Engineer: The site on this quinol monooxygenase poses a mixed chemical problem: a largely nonpolar helical patch lies beside a strand with exposed backbone, and charged side chains surround both.

The target sequence is: MQNNVNLLVTLKAKEDKLSEFKEILAKLCSESQKEPGCIEYCSGEVIDENTFFIKECWENEEALEQHKQTSHFLELGPLLGECTTSIELKRVQWNQ

The starting minibinder, 82 residues long, is: SEEAEEEIEEILIEAREIASGFRDLKELSDEELEELLEEVEEVLERMEEMMKLVENSELEAKFIIFLAARARLKQILEENRQ

Predicted complex (target, then binder):
């Protein structure tokens, strides 16, 4: 828990690409969860909005850097980005 | 500052226009891929310079996406040479 890297990614999907967005996001989540340094990688959708969240937890900064070099991130990241109108990434500390 | 926010907005608009090309990378010719790579590298340089001056969560997210796009474009170009 200490020294873990916690990220919250907020994404707004393009209305005309919602189905493709969901497929890409699901595949990105499933592949990322298999990474050795991944503690948590899950997504959620705000009801009645085209707004999505990814909650990420990595063992350390090196695990996060390895994630950004994986074949699934290099392939799916840009595709997901093209299906979004906006994306934000914040480092967070979760309250217990 | 207002000036920094305006520059960030201009970068993000250009990035969105460039990102429209990411959908069909395998369908692009080598010339089109090389042109797209040049645009991606130019925008990455502008993003990196602005990130030295201000923190912005959207700019950081787009920077990471464009780094992935650069790597992917280079992979496809290398594959096409074989």
């Amino acid at each position: 828990m200490q020294n873990n890297v916690n990220l919250l990614v907020t994404l707004k999907a393009k209305e005309d690409k919602l189905s493709e967005f969901k497929e890409i996001l699901a595949k990105l989540c499933s592949e990322s969860q298999k990474e050795p340094g991944c503690i948590e990688y899950c997504s959620g959708e705000v009801i009645d909005e085209n707004t999505f969240f990814i909650k990420e937890c990595w063992e350390n900064e090196e695990a996060l850097e390895q994630h950004k070099q994986t074949s699934h991130f290099l392939e799916l990241g840009p595709l997901l980005g093209e299906c979004t109108t906006s994306i934000e990434l914040k480092r967070v500390q979760w309250n217990q | 500052s207002e000036e920094a926010e305006e520059e960030i907005e201009e970068i993000l608009i250009e990035a969105r226009e460039i990102a429209s090309g990411f959908r069909d990378l395998k369908e692009l010719s080598d010339e089109e891929l090389e042109e797209l790579l040049e645009e991606v590298e130019e925008v990455l340089e502008r993003m990196e310079e602005m990130m030295k001056l201000v923190e912005n969560s959207e700019l950081e997210a787009k920077f990471i996406i464009f780094l992935a796009a650069r790597a992917r474009l280079k992979q496809i170009l290398e594959e096409n040479r074989q």

How do they meet?

Analyst: All structures and binding outcomes here are computed, not measured. The binder's third helix lays I64, I65, A68, A69 and A71 across target F73, L74, G77 and P78, while F22 from its first helix also meets P78. Binder S57 makes a backbone hydrogen bond with target L89, and binder R23, in a loop, forms a salt bridge with target E82.

Engineer: With that as the baseline, what do the binder changes S20N, R23A, I65F and A68N do?

Analyst: The mutant is a far poorer predicted binder, with no reliable pose. R23A removes the charge that pairs with target E82. The larger residues at 65 and 68 may also crowd the target helix, but their effects can't be separated.

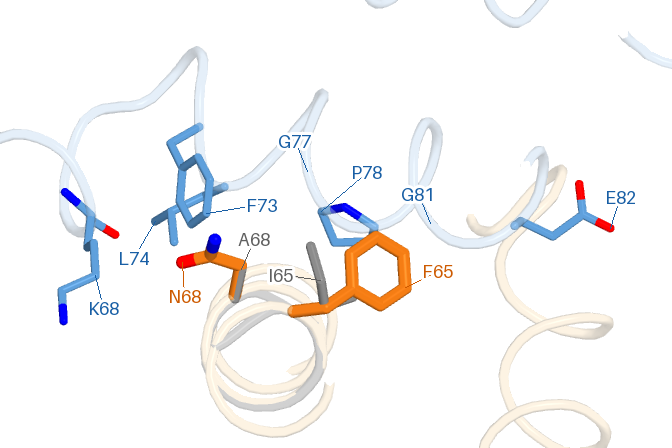
A68N and I65F overlaid on the baseline pose near target F73, L74, G77 and P78, with old side chains gray, new ones orange and target residues blue. Throughout, dashed lines are the polar contacts of just the one model drawn; the text follows the consensus of the predictions, so the two can differ.

Engineer: What about F22R, R23I, E58Q and A69N?

Analyst: Predicted affinity decreases sharply, and the binder's placement becomes uncertain. In the baseline, F22 and A69 both rest against target P78. Charged or polar replacements probably suit that nonpolar ring less well.

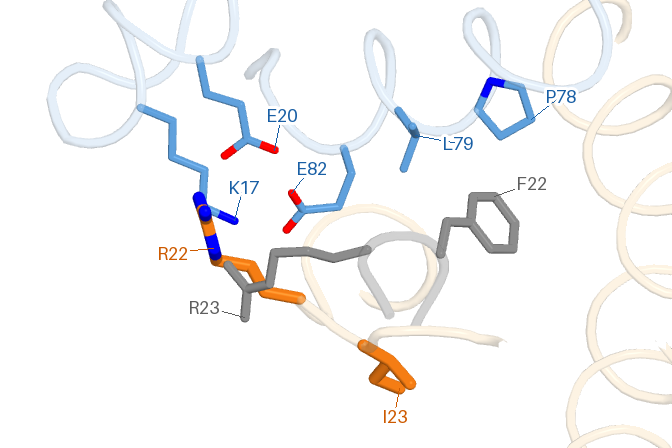
R23I and F22R overlaid on the baseline pose near target P78 and E82.

Engineer: And R16N alone?

Analyst: It outperforms in silico and becomes the baseline. Both residues only graze target T85 from the first helix, so the contacts don't explain the gain.

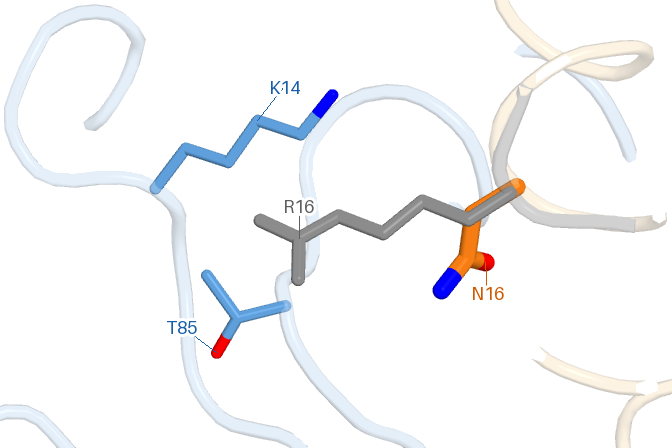
R16N beside target K14 and T85.

Engineer: How do S57K, K62R, A68V and R72M fare?

Analyst: They score far below the baseline, without a dependable pose. Binder A68 nestles among target F73, L74 and P78, where branched valine may not fit. S57K could also put a positive charge beside target K90. Neither cause is isolated.

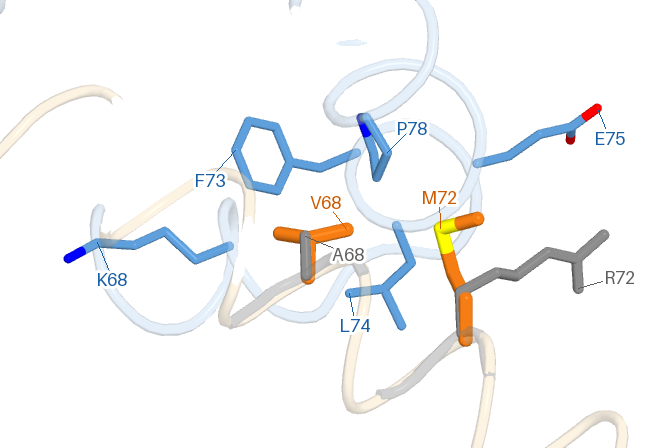
A68V and R72M overlaid on the baseline pose near target F73, L74 and E75.

Engineer: What happens with R23K, A61L, K62R and I64P?

Analyst: The combination is computed to be strongly unfavorable, and no convincing complex emerges. Proline may disrupt the helix where binder I64 meets target K68 and F73. Leucine may be too large for A61's place against target I87 and E88.

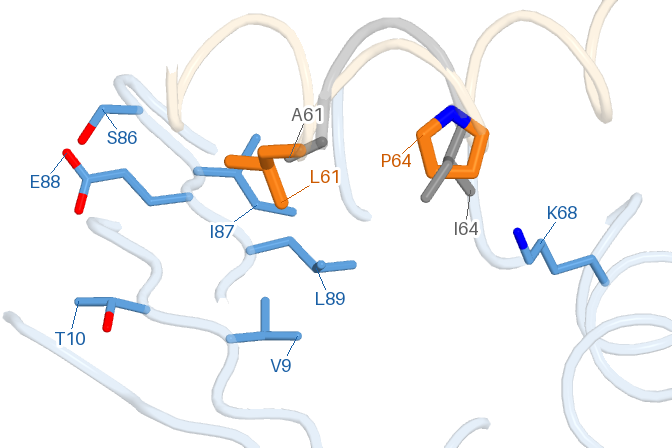
A61L and I64P overlaid on the baseline pose near target K68, I87 and E88.

Engineer: And E58M, E60L, I64V and R72I?

Analyst: This mutant underperforms badly in silico. It shortens the side chain against target F73 and makes three charged, lightly engaged residues nonpolar. With no trustworthy new pose, the contacts leave the loss unexplained.

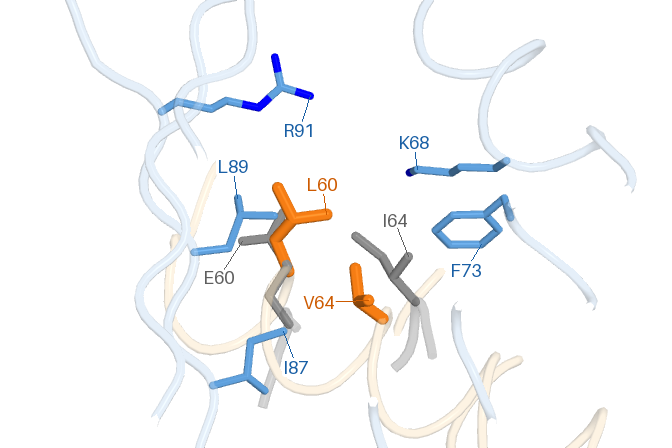
I64V and E60L near target K68, F73 and L89.

Engineer: What does F22Y do?

Analyst: Predicted affinity decreases. Tyrosine keeps the contact with target P78 and reaches L79, but binder R23 loses its salt bridge to target E82. The added hydroxyl may shift the local fit, so touching more surface need not help.

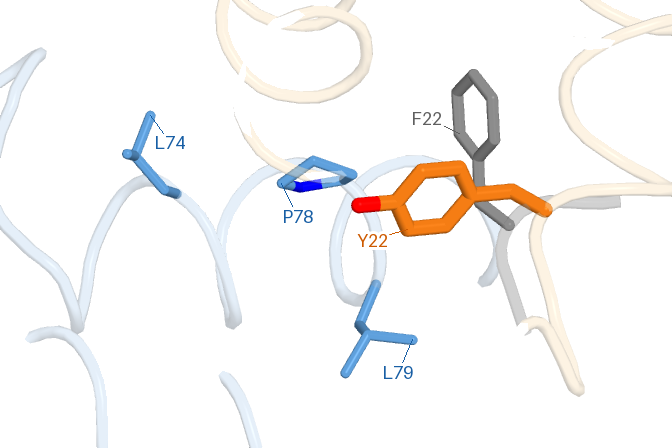
F22Y beside target P78 and L79.

Engineer: How about A19V, F22I, A68L and A69L?

Analyst: That is a much poorer predicted binder, with no settled placement. The baseline's A68 and A69 sit directly against target P78. Leucines are more hydrophobic, but their bulk could hold the helices apart, and the ring of F22 is lost too.

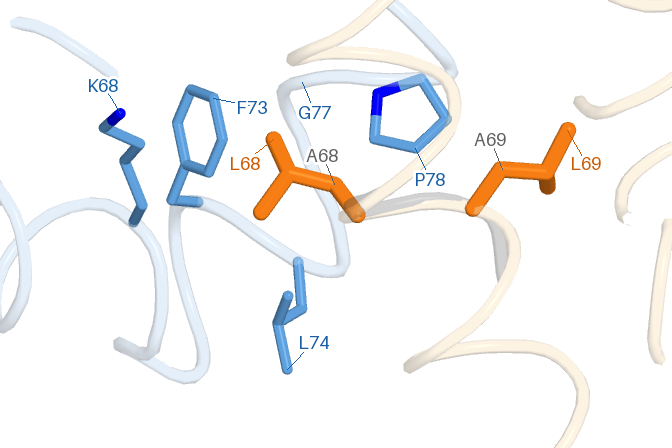
A68L and A69L overlaid on the baseline pose near target F73, L74 and P78.

Engineer: And F22G, S57P, E58L and K62E?

Analyst: Together they score far below the baseline, leaving the pose unresolved. Glycine removes the side chain covering target P78. Proline restricts the backbone and lacks an amide hydrogen, which may upset position 57's bond to target L89.

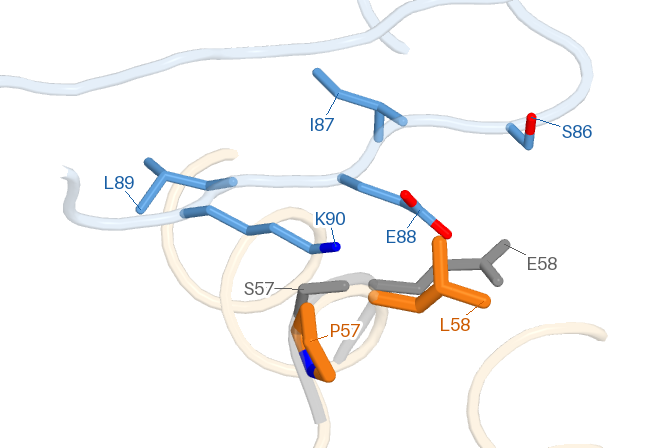
E58L and S57P overlaid on the baseline pose near target E88, L89 and K90.

Engineer: What comes of E58S, A61G, K62Q and I64V?

Analyst: Predicted affinity increases, and all four join R16N in the baseline. Serine removes a negative charge near target E88, glycine and glutamine lightly touch target I87, and valine still meets target K68 and F73. Elsewhere, binder N16 gains a hydrogen bond to the backbone of target T85, while binder S57 and I65 gain packing against target E88 and I87, respectively. The binder may settle better along the strand, though no single change can take the credit.

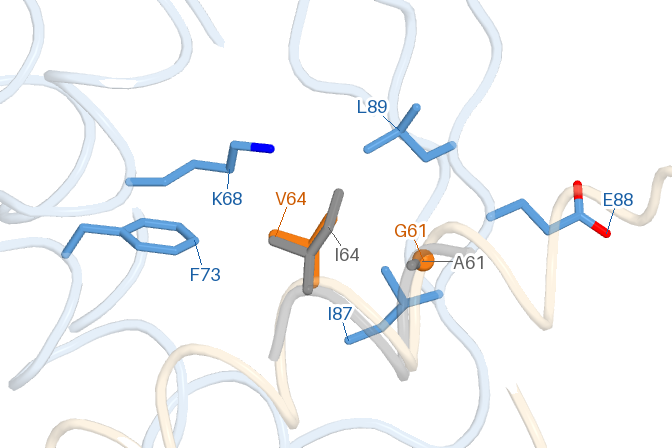
I64V and A61G near target K68, F73 and I87.

Engineer: What about N16Q, S20A, S58E and G61A?

Analyst: The mutant scores about level, so the baseline stays. Q16 bonds to the backbone of target T84 instead of T85. E58 and A61 pack against the strand, but the like charge near target E88 returns, and binder I65 loses contact with target G77. Gains and losses may cancel.

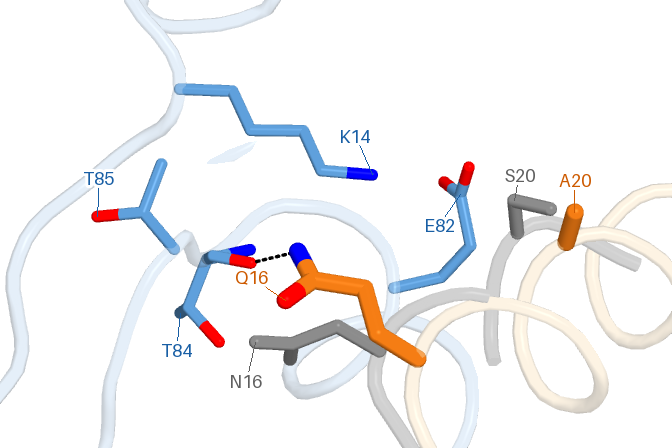
N16Q and S20A near target E82, T84 and T85.

Engineer: And N16Q by itself?

Analyst: Predicted affinity is essentially unchanged, and N16 stays. Glutamine rests against target T85 instead of bonding to its backbone, suggesting that this hydrogen bond is replaceable.

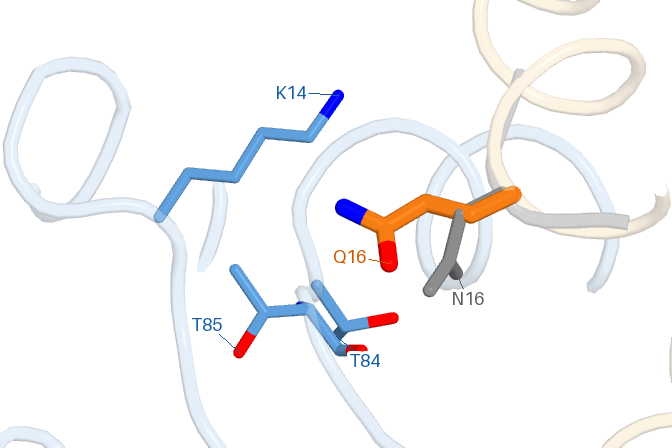
N16Q beside target T84 and T85.

Engineer: How do A19R, S57D, S58N and A71D compare?

Analyst: They are computed to be roughly neutral and aren't kept. R19 bonds to the backbone of target G81 and T84, N58 bonds to that of target I87, and D57 forms a salt bridge with target K90. However, D57 also sits near negative target E88, D71 puts a charge against target L74, and binder N16 loses its bond. Those costs, plus stripping water from polar groups, may offset the additions.

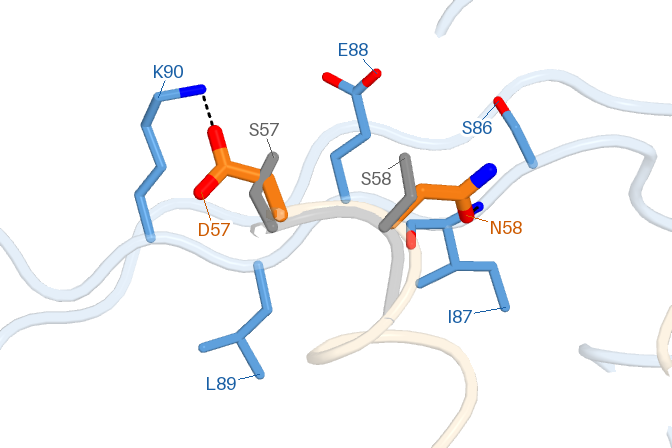
S57D and S58N near target I87, E88 and K90.

Engineer: What does S57A do?

Analyst: It performs about equally in silico, so serine remains. Alanine keeps the packing against target E88 and K90 and the bond to L89. That bond joins two backbones, which probably makes the hydroxyl dispensable.

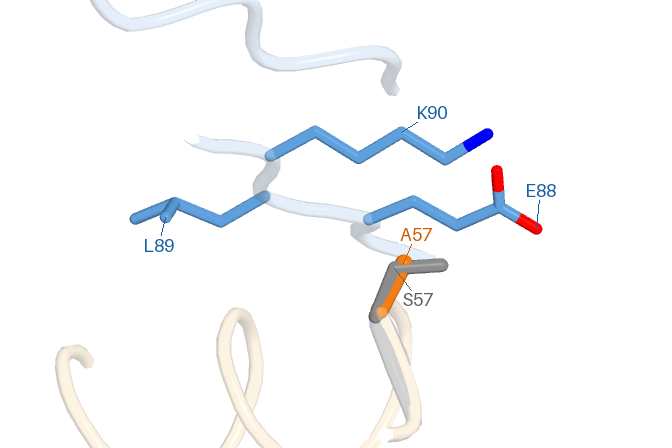
S57A beside target E88, L89 and K90.

Engineer: And F22L, S57M, G61Y and A68T?

Analyst: Predicted affinity decreases steeply, with no credible pose. Tyrosine may collide with the strand at target I87 and L89, which glycine just brushes, and threonine may crowd A68's niche. The individual contributions are unknown.

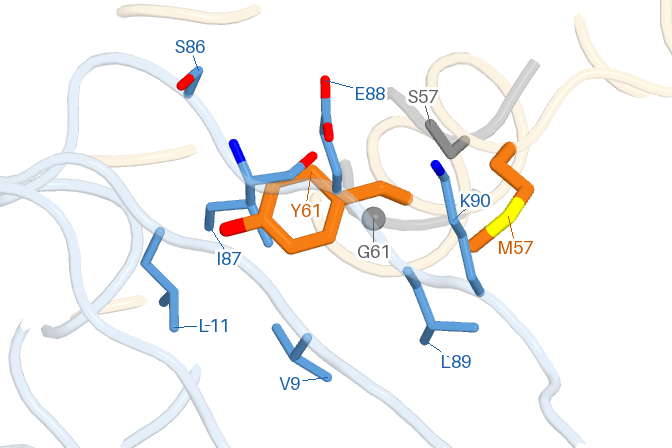
S57M and G61Y overlaid on the baseline pose near target I87, L89 and K90.

Engineer: What about R72Y?

Analyst: It is a comparable predicted binder and isn't adopted. Tyrosine keeps arginine's contact with target L74 and adds E75, without evident benefit.

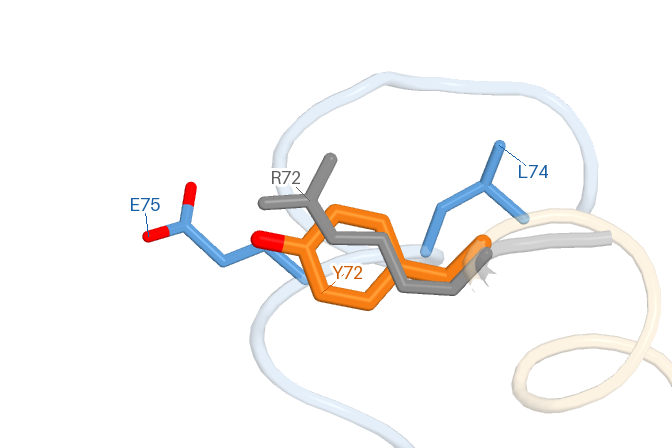
R72Y beside target L74 and E75.

Engineer: Which design is best overall?

Analyst: The one carrying R16N, E58S, A61G, K62Q and I64V. It is a better predicted binder than the start, with a confidently modelled interface.

Its sequence is: SEEAEEEIEEILIEANEIASGFRDLKELSDEELEELLEEVEEVLERMEEMMKLVENSSLEGQFVIFLAARARLKQILEENRQ

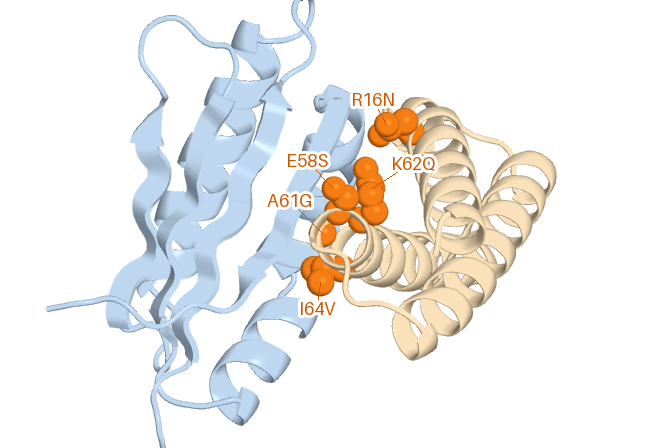
The whole final complex, with the target pale blue, the binder pale orange and side chains that differ from the start as orange spheres.

Engineer: What does this target want from a binder?

Analyst: The predictions favor a close-fitting nonpolar face over target F73, L74, G77 and P78: phenylalanine at binder position 22, aliphatic residues at 64 and 65, and alanines at 68 and 69. Along the strand, they favor a backbone bond from position 57 to target L89, which serine, alanine and aspartate all supply, and glycine or alanine at 61. At 16, a neutral amide is preferred to arginine, while 58, 71 and 72 accept some variety.

They argue against tyrosine at 22 and, less certainly because those changes come in groups, against bulk at 61, 68 or 69 and proline at 57 or 64. Preserving the close fit appears to matter more than adding contacts around the rim.